# A helical minibinder against a Natrinema PadR-like protein

The binder covers a surface of the PadR-like family transcriptional regulator from Natrinema that comprises an arginine-rich helix, the loop leading into it, and a turn between strands that presents an alanine and a leucine. All structures and binding effects described here are inferred by computation, and none has been observed experimentally.

Target sequence: MTAPDDRSAASWVDLSAFQRDCLEVVARRERDDDPCDERGILRAFERSPRSVTRARLDPTLHVLVDHGLLEKRRLEALRYEYPLTDDGRALLSRRVDRLADACGLELPASGTTDDAPAARDREGERERT

Starting binder sequence: SIYKSLSEEEQILLIEEFEKIFSEMYKIMNIAIEYLDDDDPDLQELERIFNEFYDIYDRIFEA

In silico complex, binder last:
């Protein structure tokens, strides 16, 4: 058993393509300060090539909650929202880091804005926002 | 709506019973998705029926 991520409920490879799409939609809505309720998530899919109905979305959200990647939070009777958990955010962050590495991209953690003079070390490189 | 004509106790009971039904529908759909292709006609029909159930539910609650 390795120390990192050994107690995770799920790993990226265990998720279906639609489960991954749902996590991305929820993450995008959180970034934009939009509600992560069922209706909002459905609307986000209306602009994608994948047609999504409530009968497919709701069971998938339930599985992601069972995996501990989303939380189910009651807003009122039979109305819920599904924000990311800390585990869900960590899973997405690890995937972003792995893709960035595979593509040879440097993410902000090592980024140097070269606002400073070029007198610094010669390994200067760039940072993107 | 029919829901609004109910007492508060009847409203709570109705919501609880619908939550039980939805829980079972999620189990059925998740099993079906595991064994059937997305374009399987039986899966598509199951999805259609469940969506019609959601539509009726929305009308009962005026949500």
């Amino acid at each position: 058993m390795t120390a990192p991520d050994d107690r995770s409920a799920a790993s990226w490879v265990d998720l279906s393509a639609f489960q991954r799409d749902c996590l991305e939609v929820v993450a995008r809505r959180e970034r934009d300060d939009d509600p992560c309720d069922e209706r909002g998530i459905l609307r986000a899919f209306e602009r994608s090539p994948r047609s999504v109905t409530r009968a497919r979305l709701d069971p998938t959200l339930h599985v992601l909650v069972d995996h501990g990647l989303l939380e189910k939070r009651r807003l009122e009777a039979l109305r819920y929202e599904y924000p990311l958990t800390d585990d869900g955010r960590a899973l997405l962050s690890r995937r972003v880091d792995r893709l960035a590495d595979a593509c040879g991209l440097e993410l902000p953690a090592s980024g140097t804005t070269d606002d400073a003079p070029a007198a610094r070390d010669r390994e200067g490189e760039r940072e993107r926002t | 709506s029919i829901y609004k004509s109910l007492s508060e106790e009847e409203q709570i009971l109705l919501i609880e019973e619908f939550e039980k039904i939805f829980s079972e529908m999620y189990k059925i759909m998740n099993i079906a998705i595991e064994y059937l292709d997305d374009d399987d006609p039986d899966l598509q029909e199951l999805e259609r029926i469940f969506n019609e159930f959601y539509d009726i539910y929305d009308r009962i609650f005026e949500a």

The binder has 63 residues and forms two helices. Its Ile15, Glu19, Tyr57 and Phe61 surround target Leu78, while its Tyr26, Met29 and Asn30 lie against target Pro59. Binder Asp38, Glu47 and Asp58 pair with the target's arginines. Each mutant is compared with the template, meaning the best design up to that point, and every change is made in the binder.

## Contacts along both helices

Together, Tyr26Arg, Glu47His, Asn51Gln and Phe61Trp probably impair binding. In the template, Tyr26 rests on target Asp58, Pro59 and His62, Glu47 forms a salt bridge with target Arg56, Asn51 hydrogen-bonds to target Thr53 and the Ala55 backbone, and Phe61 covers target Leu78. The mutant cannot be placed reliably on the target. Trading an acid for added positive charge may suit this basic surface poorly, but no single change can be blamed.

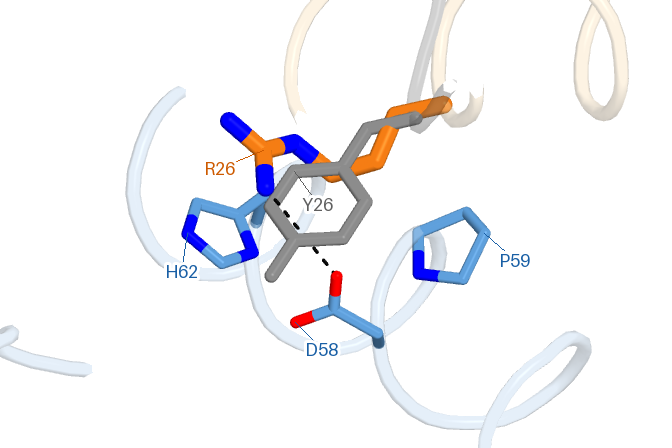
Tyr26Arg beside target Asp58, Pro59 and His62, with the old side chain in gray, the new one in orange and target residues in blue. The close-ups each come from a single predicted structure, whose polar contacts are dashed; some don't hold up in repeat predictions, and the text doesn't count them.

With Ile15Lys, Asn30Asp, Glu47Arg and Tyr54Ala, predicted affinity is severely compromised. The original residues pack against target Leu78, hydrogen-bond to the target's Pro59 backbone, pair with its Arg56, and cover its Arg54 and Ala55, respectively. No dependable arrangement emerges for the mutant. Charge reversal near Arg56 and the removal of a large ring are both plausible causes.

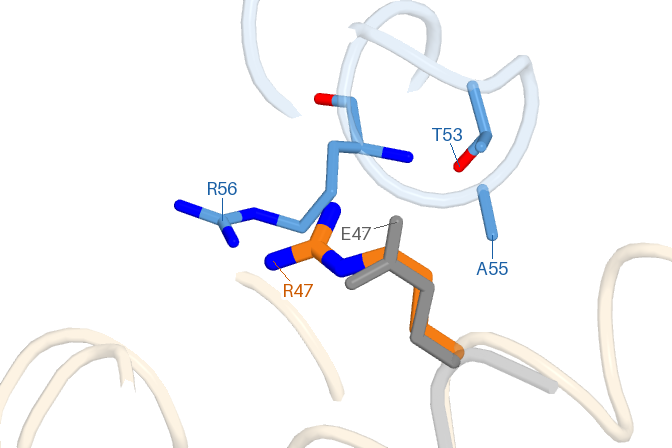
Glu47Arg, laid onto the earlier design's pose, with target Thr53, Ala55 and Arg56.

When the mutant bearing Ile21Pro, Tyr26Asp, Glu47Asp and Tyr57Lys is set against the template, its modelled binding is about the same. Binder Asp26 still touches target Pro59 and now hydrogen-bonds to His62, while binder Asp47 keeps the links to target Thr53 and Arg56. Binder Lys57 packs on target Leu78 but brings a positive charge close to target Arg54. Position 21 makes no steady contact either way, although proline usually strains a helix. Gains and losses may cancel here.

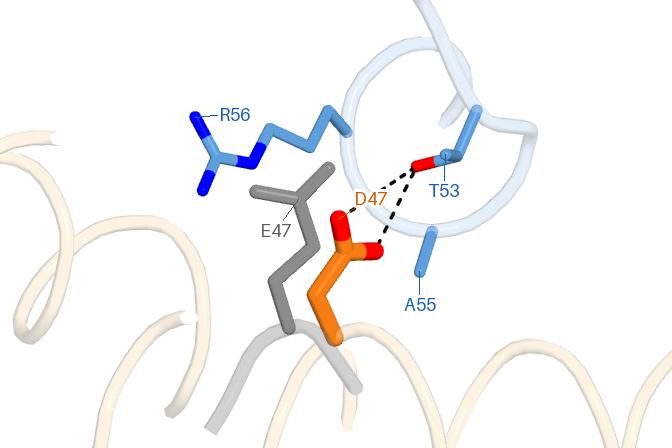
Glu47Asp with target Thr53, Ala55 and Arg56.

The prediction for Asp38Thr, Asn51Gln, Tyr54Phe and Tyr57Asn is essentially no change in binding. Binder Thr38 gives up the salt bridges to target Arg50 and Arg56, Phe54 keeps its packing but lacks the hydroxyl that bonded to target Asp58, and Asn57 only grazes target Leu78. Binder Gln51 bonds to the target backbone at Arg54 and Ala55, and both it and Glu47 lose their hydrogen bonds to Thr53. New contacts elsewhere, including a salt bridge from binder Glu19 to target Arg74, may compensate.

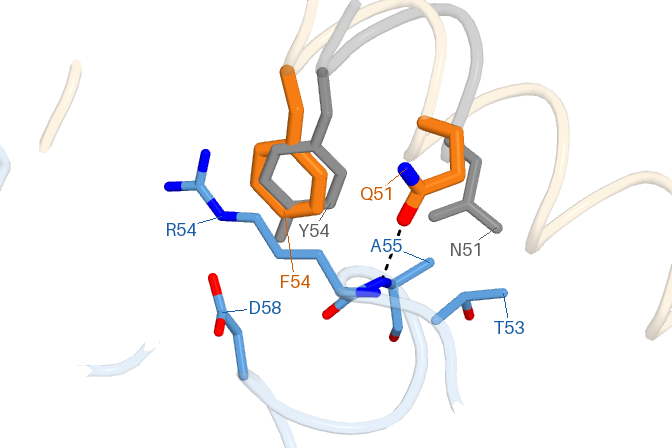
Asn51Gln and Tyr54Phe with target Thr53, Arg54, Ala55 and Asp58.

In the mutant carrying Glu47Arg, Tyr54Phe, Phe61Leu and Ala63Leu, the computed interaction is weakened. Binder Arg47 touches target Ala55 but faces target Arg56 with a like charge where there had been a salt bridge, and binder Ile33 also loses contact with that arginine. Phe54 again lacks the bond to target Asp58, Leu61 still packs on target Leu78, and Leu63 scarcely reaches it. Repulsion is the likeliest explanation, though it is not isolated.

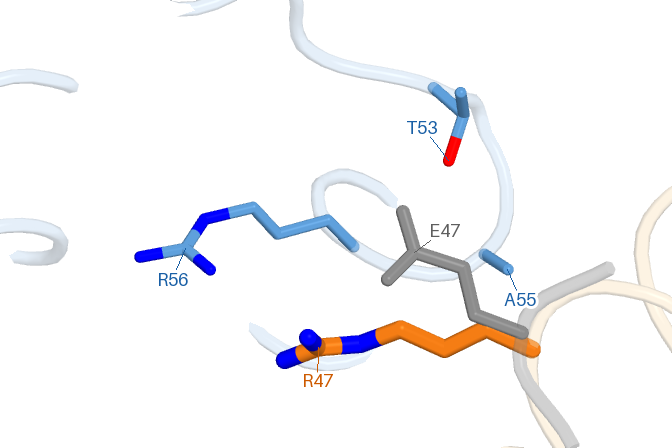
Glu47Arg with target Thr53, Ala55 and Arg56.

Under Ile15Glu, Tyr26Asp, Glu47Asp and Asn51Ser, the expected affinity falls steeply, and the binder's position on the target becomes uncertain. Both aspartates were tolerated in an earlier combination, so suspicion falls on the other changes. Glu15 puts a charge where isoleucine met target Leu78, and Ser51 may be too short to reproduce the asparagine's bonds to target Thr53 and Ala55.

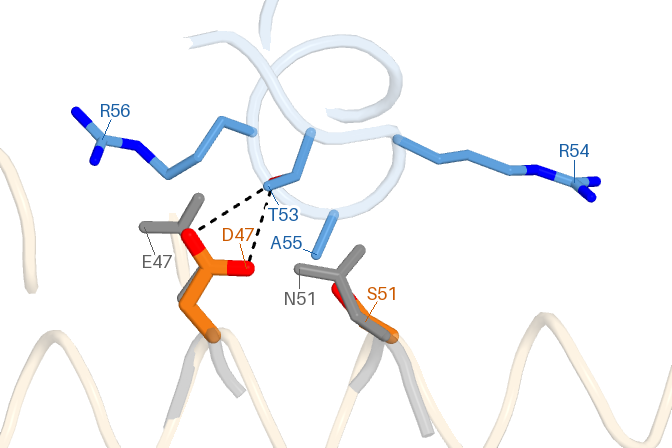
Glu47Asp and Asn51Ser with target Thr53, Arg54, Ala55 and Arg56.

Ile15Met, Asn30Ser, Ile33Val and Phe61Met probably impair binding severely. In the template, Ile15 and Phe61 both touch target Leu78, Asn30 bonds to the backbone of target Pro59, and Ile33 leans on target Arg56. The mutant yields no trustworthy complex. Shortening some of these side chains while making others more flexible may loosen the fit at several sites at once. The starting design remains the template.

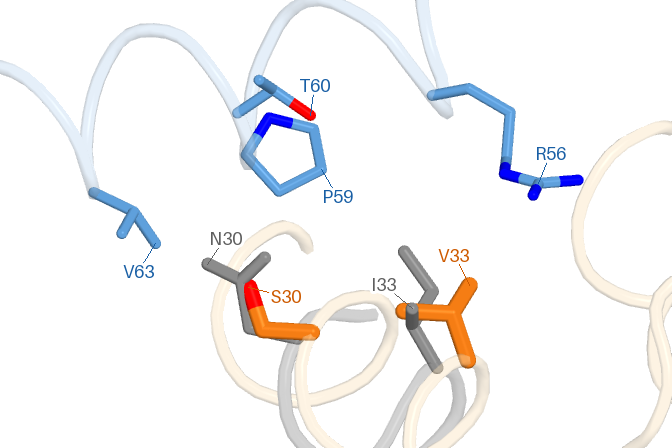
Asn30Ser and Ile33Val with target Arg56, Pro59, Thr60 and Val63.

## The second helix and its partners

With Glu62Tyr alone, predicted affinity is improved. The glutamate makes no steady contact, whereas the tyrosine packs against target Arg79 and hydrogen-bonds to the backbone of target Ala77. A ring can lie along an arginine side chain while its hydroxyl reaches a polar partner, which may explain the gain. Binder Tyr3, Phe18 and Glu19 also pick up contacts with target Ala77, Leu78 and Arg74, respectively. This mutant becomes the template.

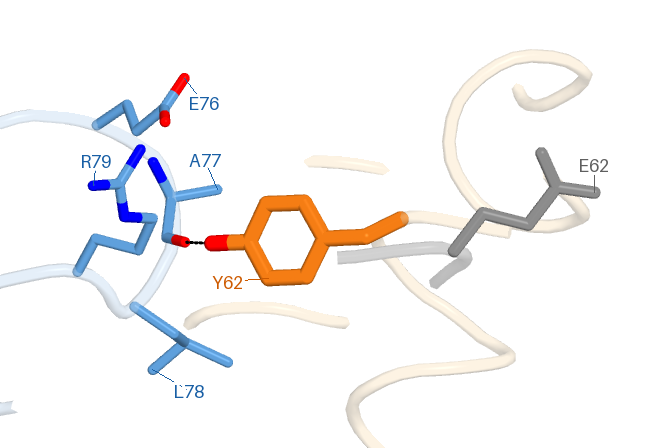
Glu62Tyr with target Glu76, Ala77, Leu78 and Arg79.

Set against this template, the Glu47Asp mutant is far inferior in modelled binding. The aspartate keeps the hydrogen bond to target Thr53 but loses both the packing and the salt bridge with target Arg56. Since Asp47 did reach that arginine in an earlier mutant, the shorter acid appears to depend on its surroundings to make the pair. Glu47 is retained.

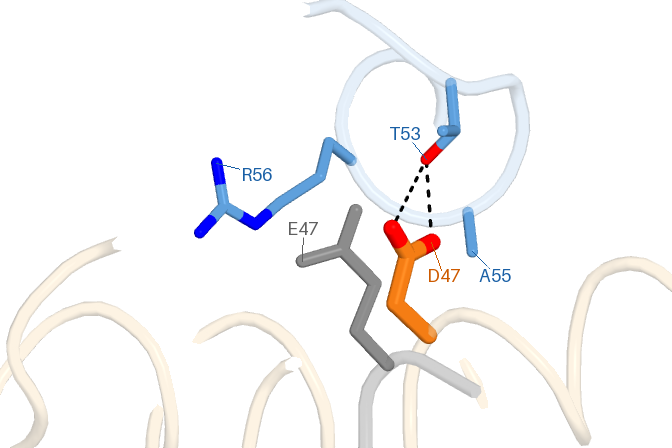
Glu47Asp with target Thr53, Ala55 and Arg56.

## Around target Ala77 and Leu78

The prediction for Tyr3Phe is no appreciable change in binding. Tyr3, in the binder's N-terminal loop, packs on target Ala77, and phenylalanine makes only a glancing contact there. The hydroxyl therefore seems dispensable, but removing it offers no advantage.

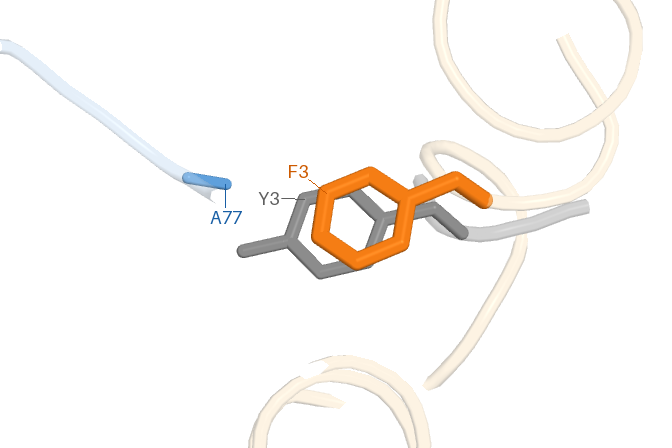
Tyr3Phe beside target Ala77.

In the Tyr3Ile mutant, the computed interaction is greatly weakened. Isoleucine makes no steady contact with the target. Binder Ile15 also loses target Ala77, Phe18 loses Leu78, and Glu19 loses its salt bridge to Arg74. Given the tolerance of phenylalanine, an aromatic ring at position 3 may matter chiefly by holding this end of the binder in place.

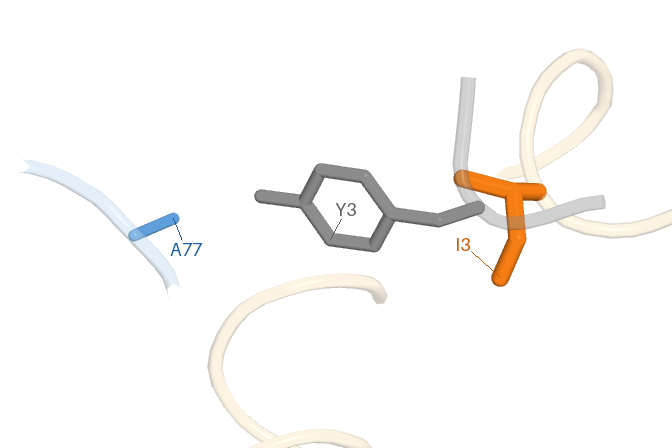
Tyr3Ile beside target Ala77.

Under Glu19Tyr, the expected affinity drops sharply. Glu19, on the first helix, pairs with target Arg74, hydrogen-bonds to target Tyr80 and packs on target Leu78. With tyrosine, the binder has no reliably predicted position. A bulky neutral ring cannot form the salt bridge and may crowd a site that suits a slender acid.

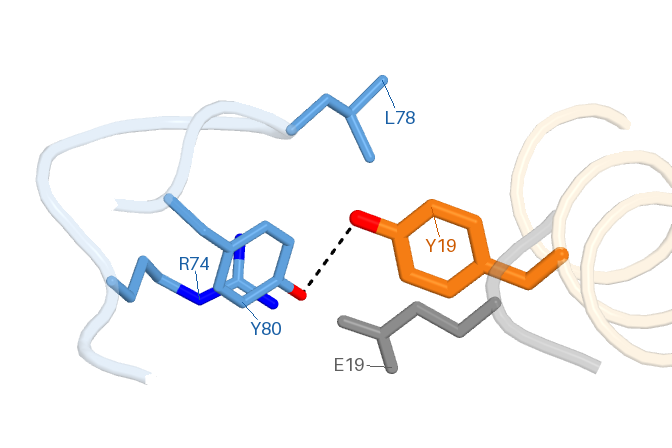
Glu19Tyr with target Arg74, Leu78 and Tyr80.

Tyr57Met probably improves binding by a large margin. Tyr57, on the second helix, packs on target Leu78 and hydrogen-bonds to its backbone, and methionine keeps only the packing. Binder Tyr62 gains contact with target Glu76, while binder Ile15 loses Leu78. These contacts alone do not explain so large a gain, but a flexible nonpolar chain may fit around the leucine better than a rigid ring. Met57 joins Tyr62 in the template.

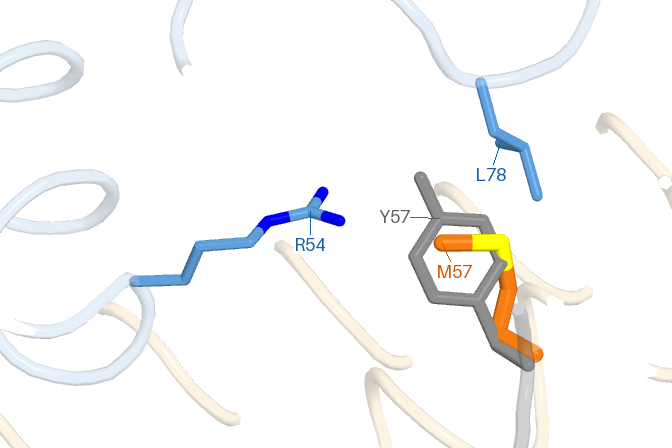
Tyr57Met with target Arg54 and Leu78.

## The first helix and the arginine-rich edge

With Glu9Lys, predicted affinity is essentially unaltered. Neither side chain, early in the first helix, makes a steady contact with the target. Charge reversal seems to matter little this far from the interface.

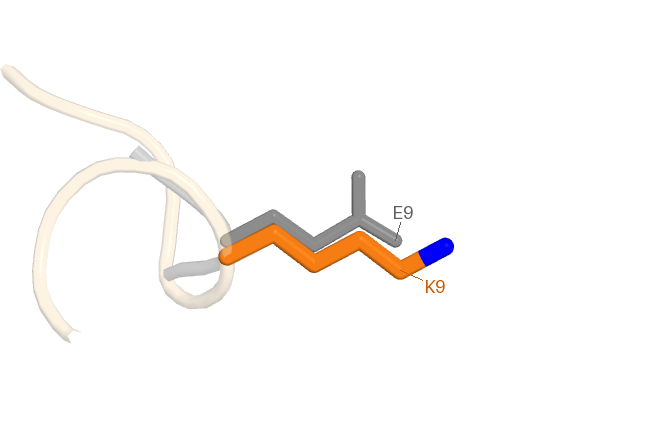
Glu9Lys, with no target residue close enough to be drawn.

Compared with the template, the Phe18Arg mutant is inferior in modelled binding. Arginine packs on target Leu78 as phenylalanine does, but its neighbors rearrange. Binder Ile15 and Tyr62 gain contact with that leucine, binder Glu19 and Met57 lose it, and binder Tyr3 leaves target Ala77. A charged group probably fits poorly within this largely nonpolar cluster, so Phe18 stays.

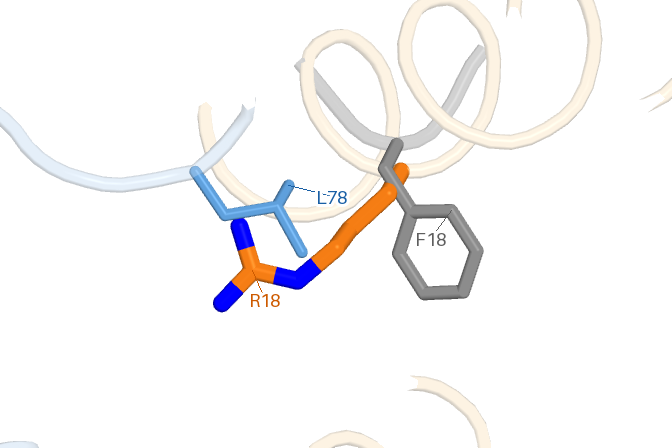
Phe18Arg beside target Leu78.

For Tyr26Asn, the prediction is no real change in binding. The smaller amide touches the same target residues as the ring, namely Asp58, Pro59 and His62, and binder Tyr54 gains contact with target Ala55. Position 26 does not appear to need an aromatic side chain. The template keeps its tyrosine.

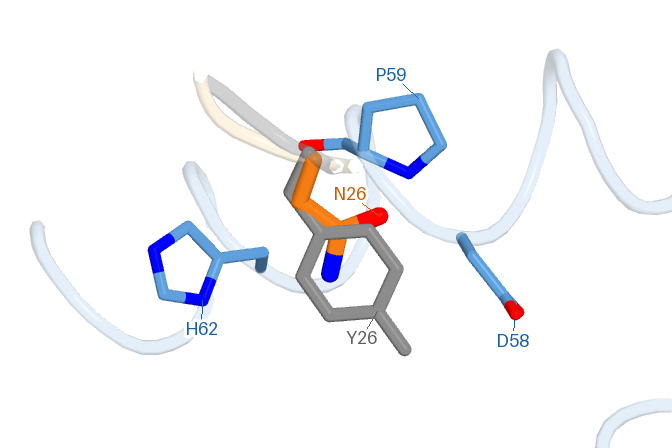
Tyr26Asn with target Asp58, Pro59 and His62.

In the Asp38Glu mutant, the computed interaction is preserved. Asp38, in the loop between the binder's helices, forms a salt bridge with target Arg56, whereas glutamate hardly touches it. Together with the earlier mutant containing Thr38, this suggests that the loop's salt bridge contributes little.

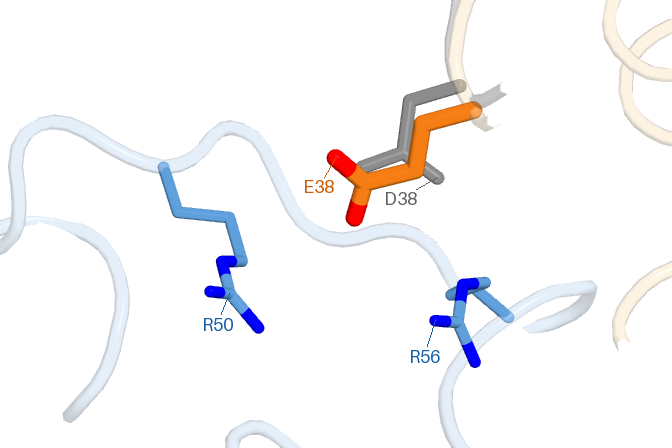
Asp38Glu with target Arg50 and Arg56.

Under Asp58Glu, the expected affinity hardly moves. The longer acid on the binder's second helix keeps the salt bridge to target Arg54 and adds one to target Arg79. The extra pairing brings no evident benefit, perhaps because exposed charges are already well solvated. The change is not carried forward.

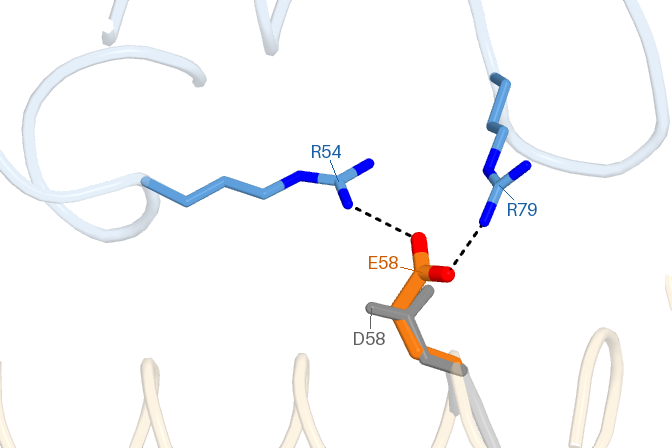
Asp58Glu with target Arg54 and Arg79.

Together, Phe22Ile, Tyr26Asn, Ile33Met and Glu47Asp probably improve binding. Binder Ile22 gives up the phenylalanine's contact with target Leu78 and just brushes target Asp58, to which binder Asn26 now hydrogen-bonds. Binder Met33 reaches target Pro59 as well as Arg56, and binder Asp47 holds both the hydrogen bond to target Thr53 and the salt bridge to Arg56. Binder Met29 gains target Ala55, Ile15 regains Leu78, and the backbone of Asp38 bonds to Arg56, while binder Asn30 and Tyr54 lose their hydrogen bonds.

In single mutants, Tyr26Asn was predicted to be neutral and Glu47Asp, on an earlier template, very harmful. Repacking around target Arg56 may let the shorter acid reach its partner, but the gain can be credited only to the combination. All four changes are kept.

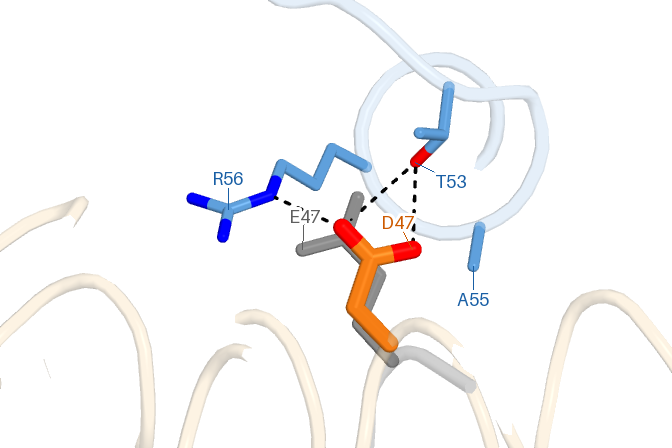
Glu47Asp with target Thr53, Ala55 and Arg56.

## What this surface asks of a binder

The best design overall carries Phe22Ile, Tyr26Asn, Ile33Met, Glu47Asp, Tyr57Met and Glu62Tyr. It is predicted to bind far better than the starting design, with a confidently modelled interface.

Final binder sequence: SIYKSLSEEEQILLIEEFEKIISEMNKIMNIAMEYLDDDDPDLQELDRIFNEFYDIMDRIFYA

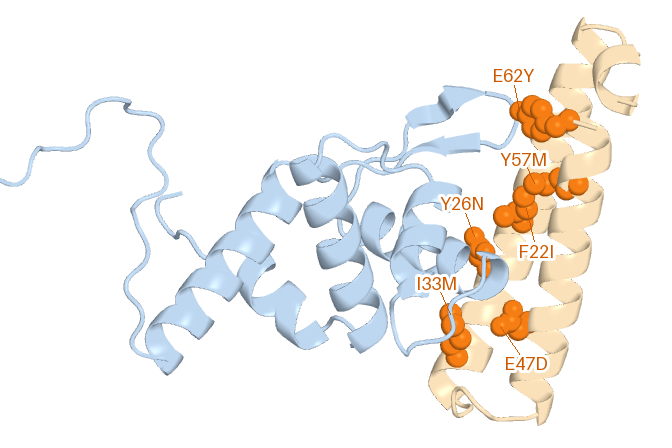
The whole final complex, with the target in pale blue, the binder in pale orange and the side chains that differ from the start as orange spheres.

The predictions favor a largely nonpolar enclosure around target Ala77 and Leu78, built from binder Ile15, Phe18, Met57 and Phe61 and supported by an aromatic ring at position 3. At its rim, they favor binder Glu19 toward target Tyr80, and binder Tyr62 against target Glu76, Ala77 and Arg79. The best individual evidence for a gain lies with Met57 and Tyr62.

Along the target's helix, the predictions favor an acid at binder position 47 that reaches both Thr53 and Arg56. Glutamate does so in the starting context, and aspartate only in certain combinations. The best design also places binder Met29 and Met33 against target Pro59, Asn51 along the backbone of target Arg54 and Ala55, and Tyr54 over the same pair, with binder Asp58 countering the charge of Arg54. Binder positions 9, 26 and 38 appear more permissive.

The changes to avoid, by these predictions, are isoleucine at binder position 3, arginine at 18 and tyrosine at 19. Positive charge at 47 and replacement of Ile15 are also suspect, although both appear only alongside other changes. An added salt bridge or hydrogen bond does not by itself promise tighter predicted binding, and the fit of neighboring side chains seems to matter at least as much.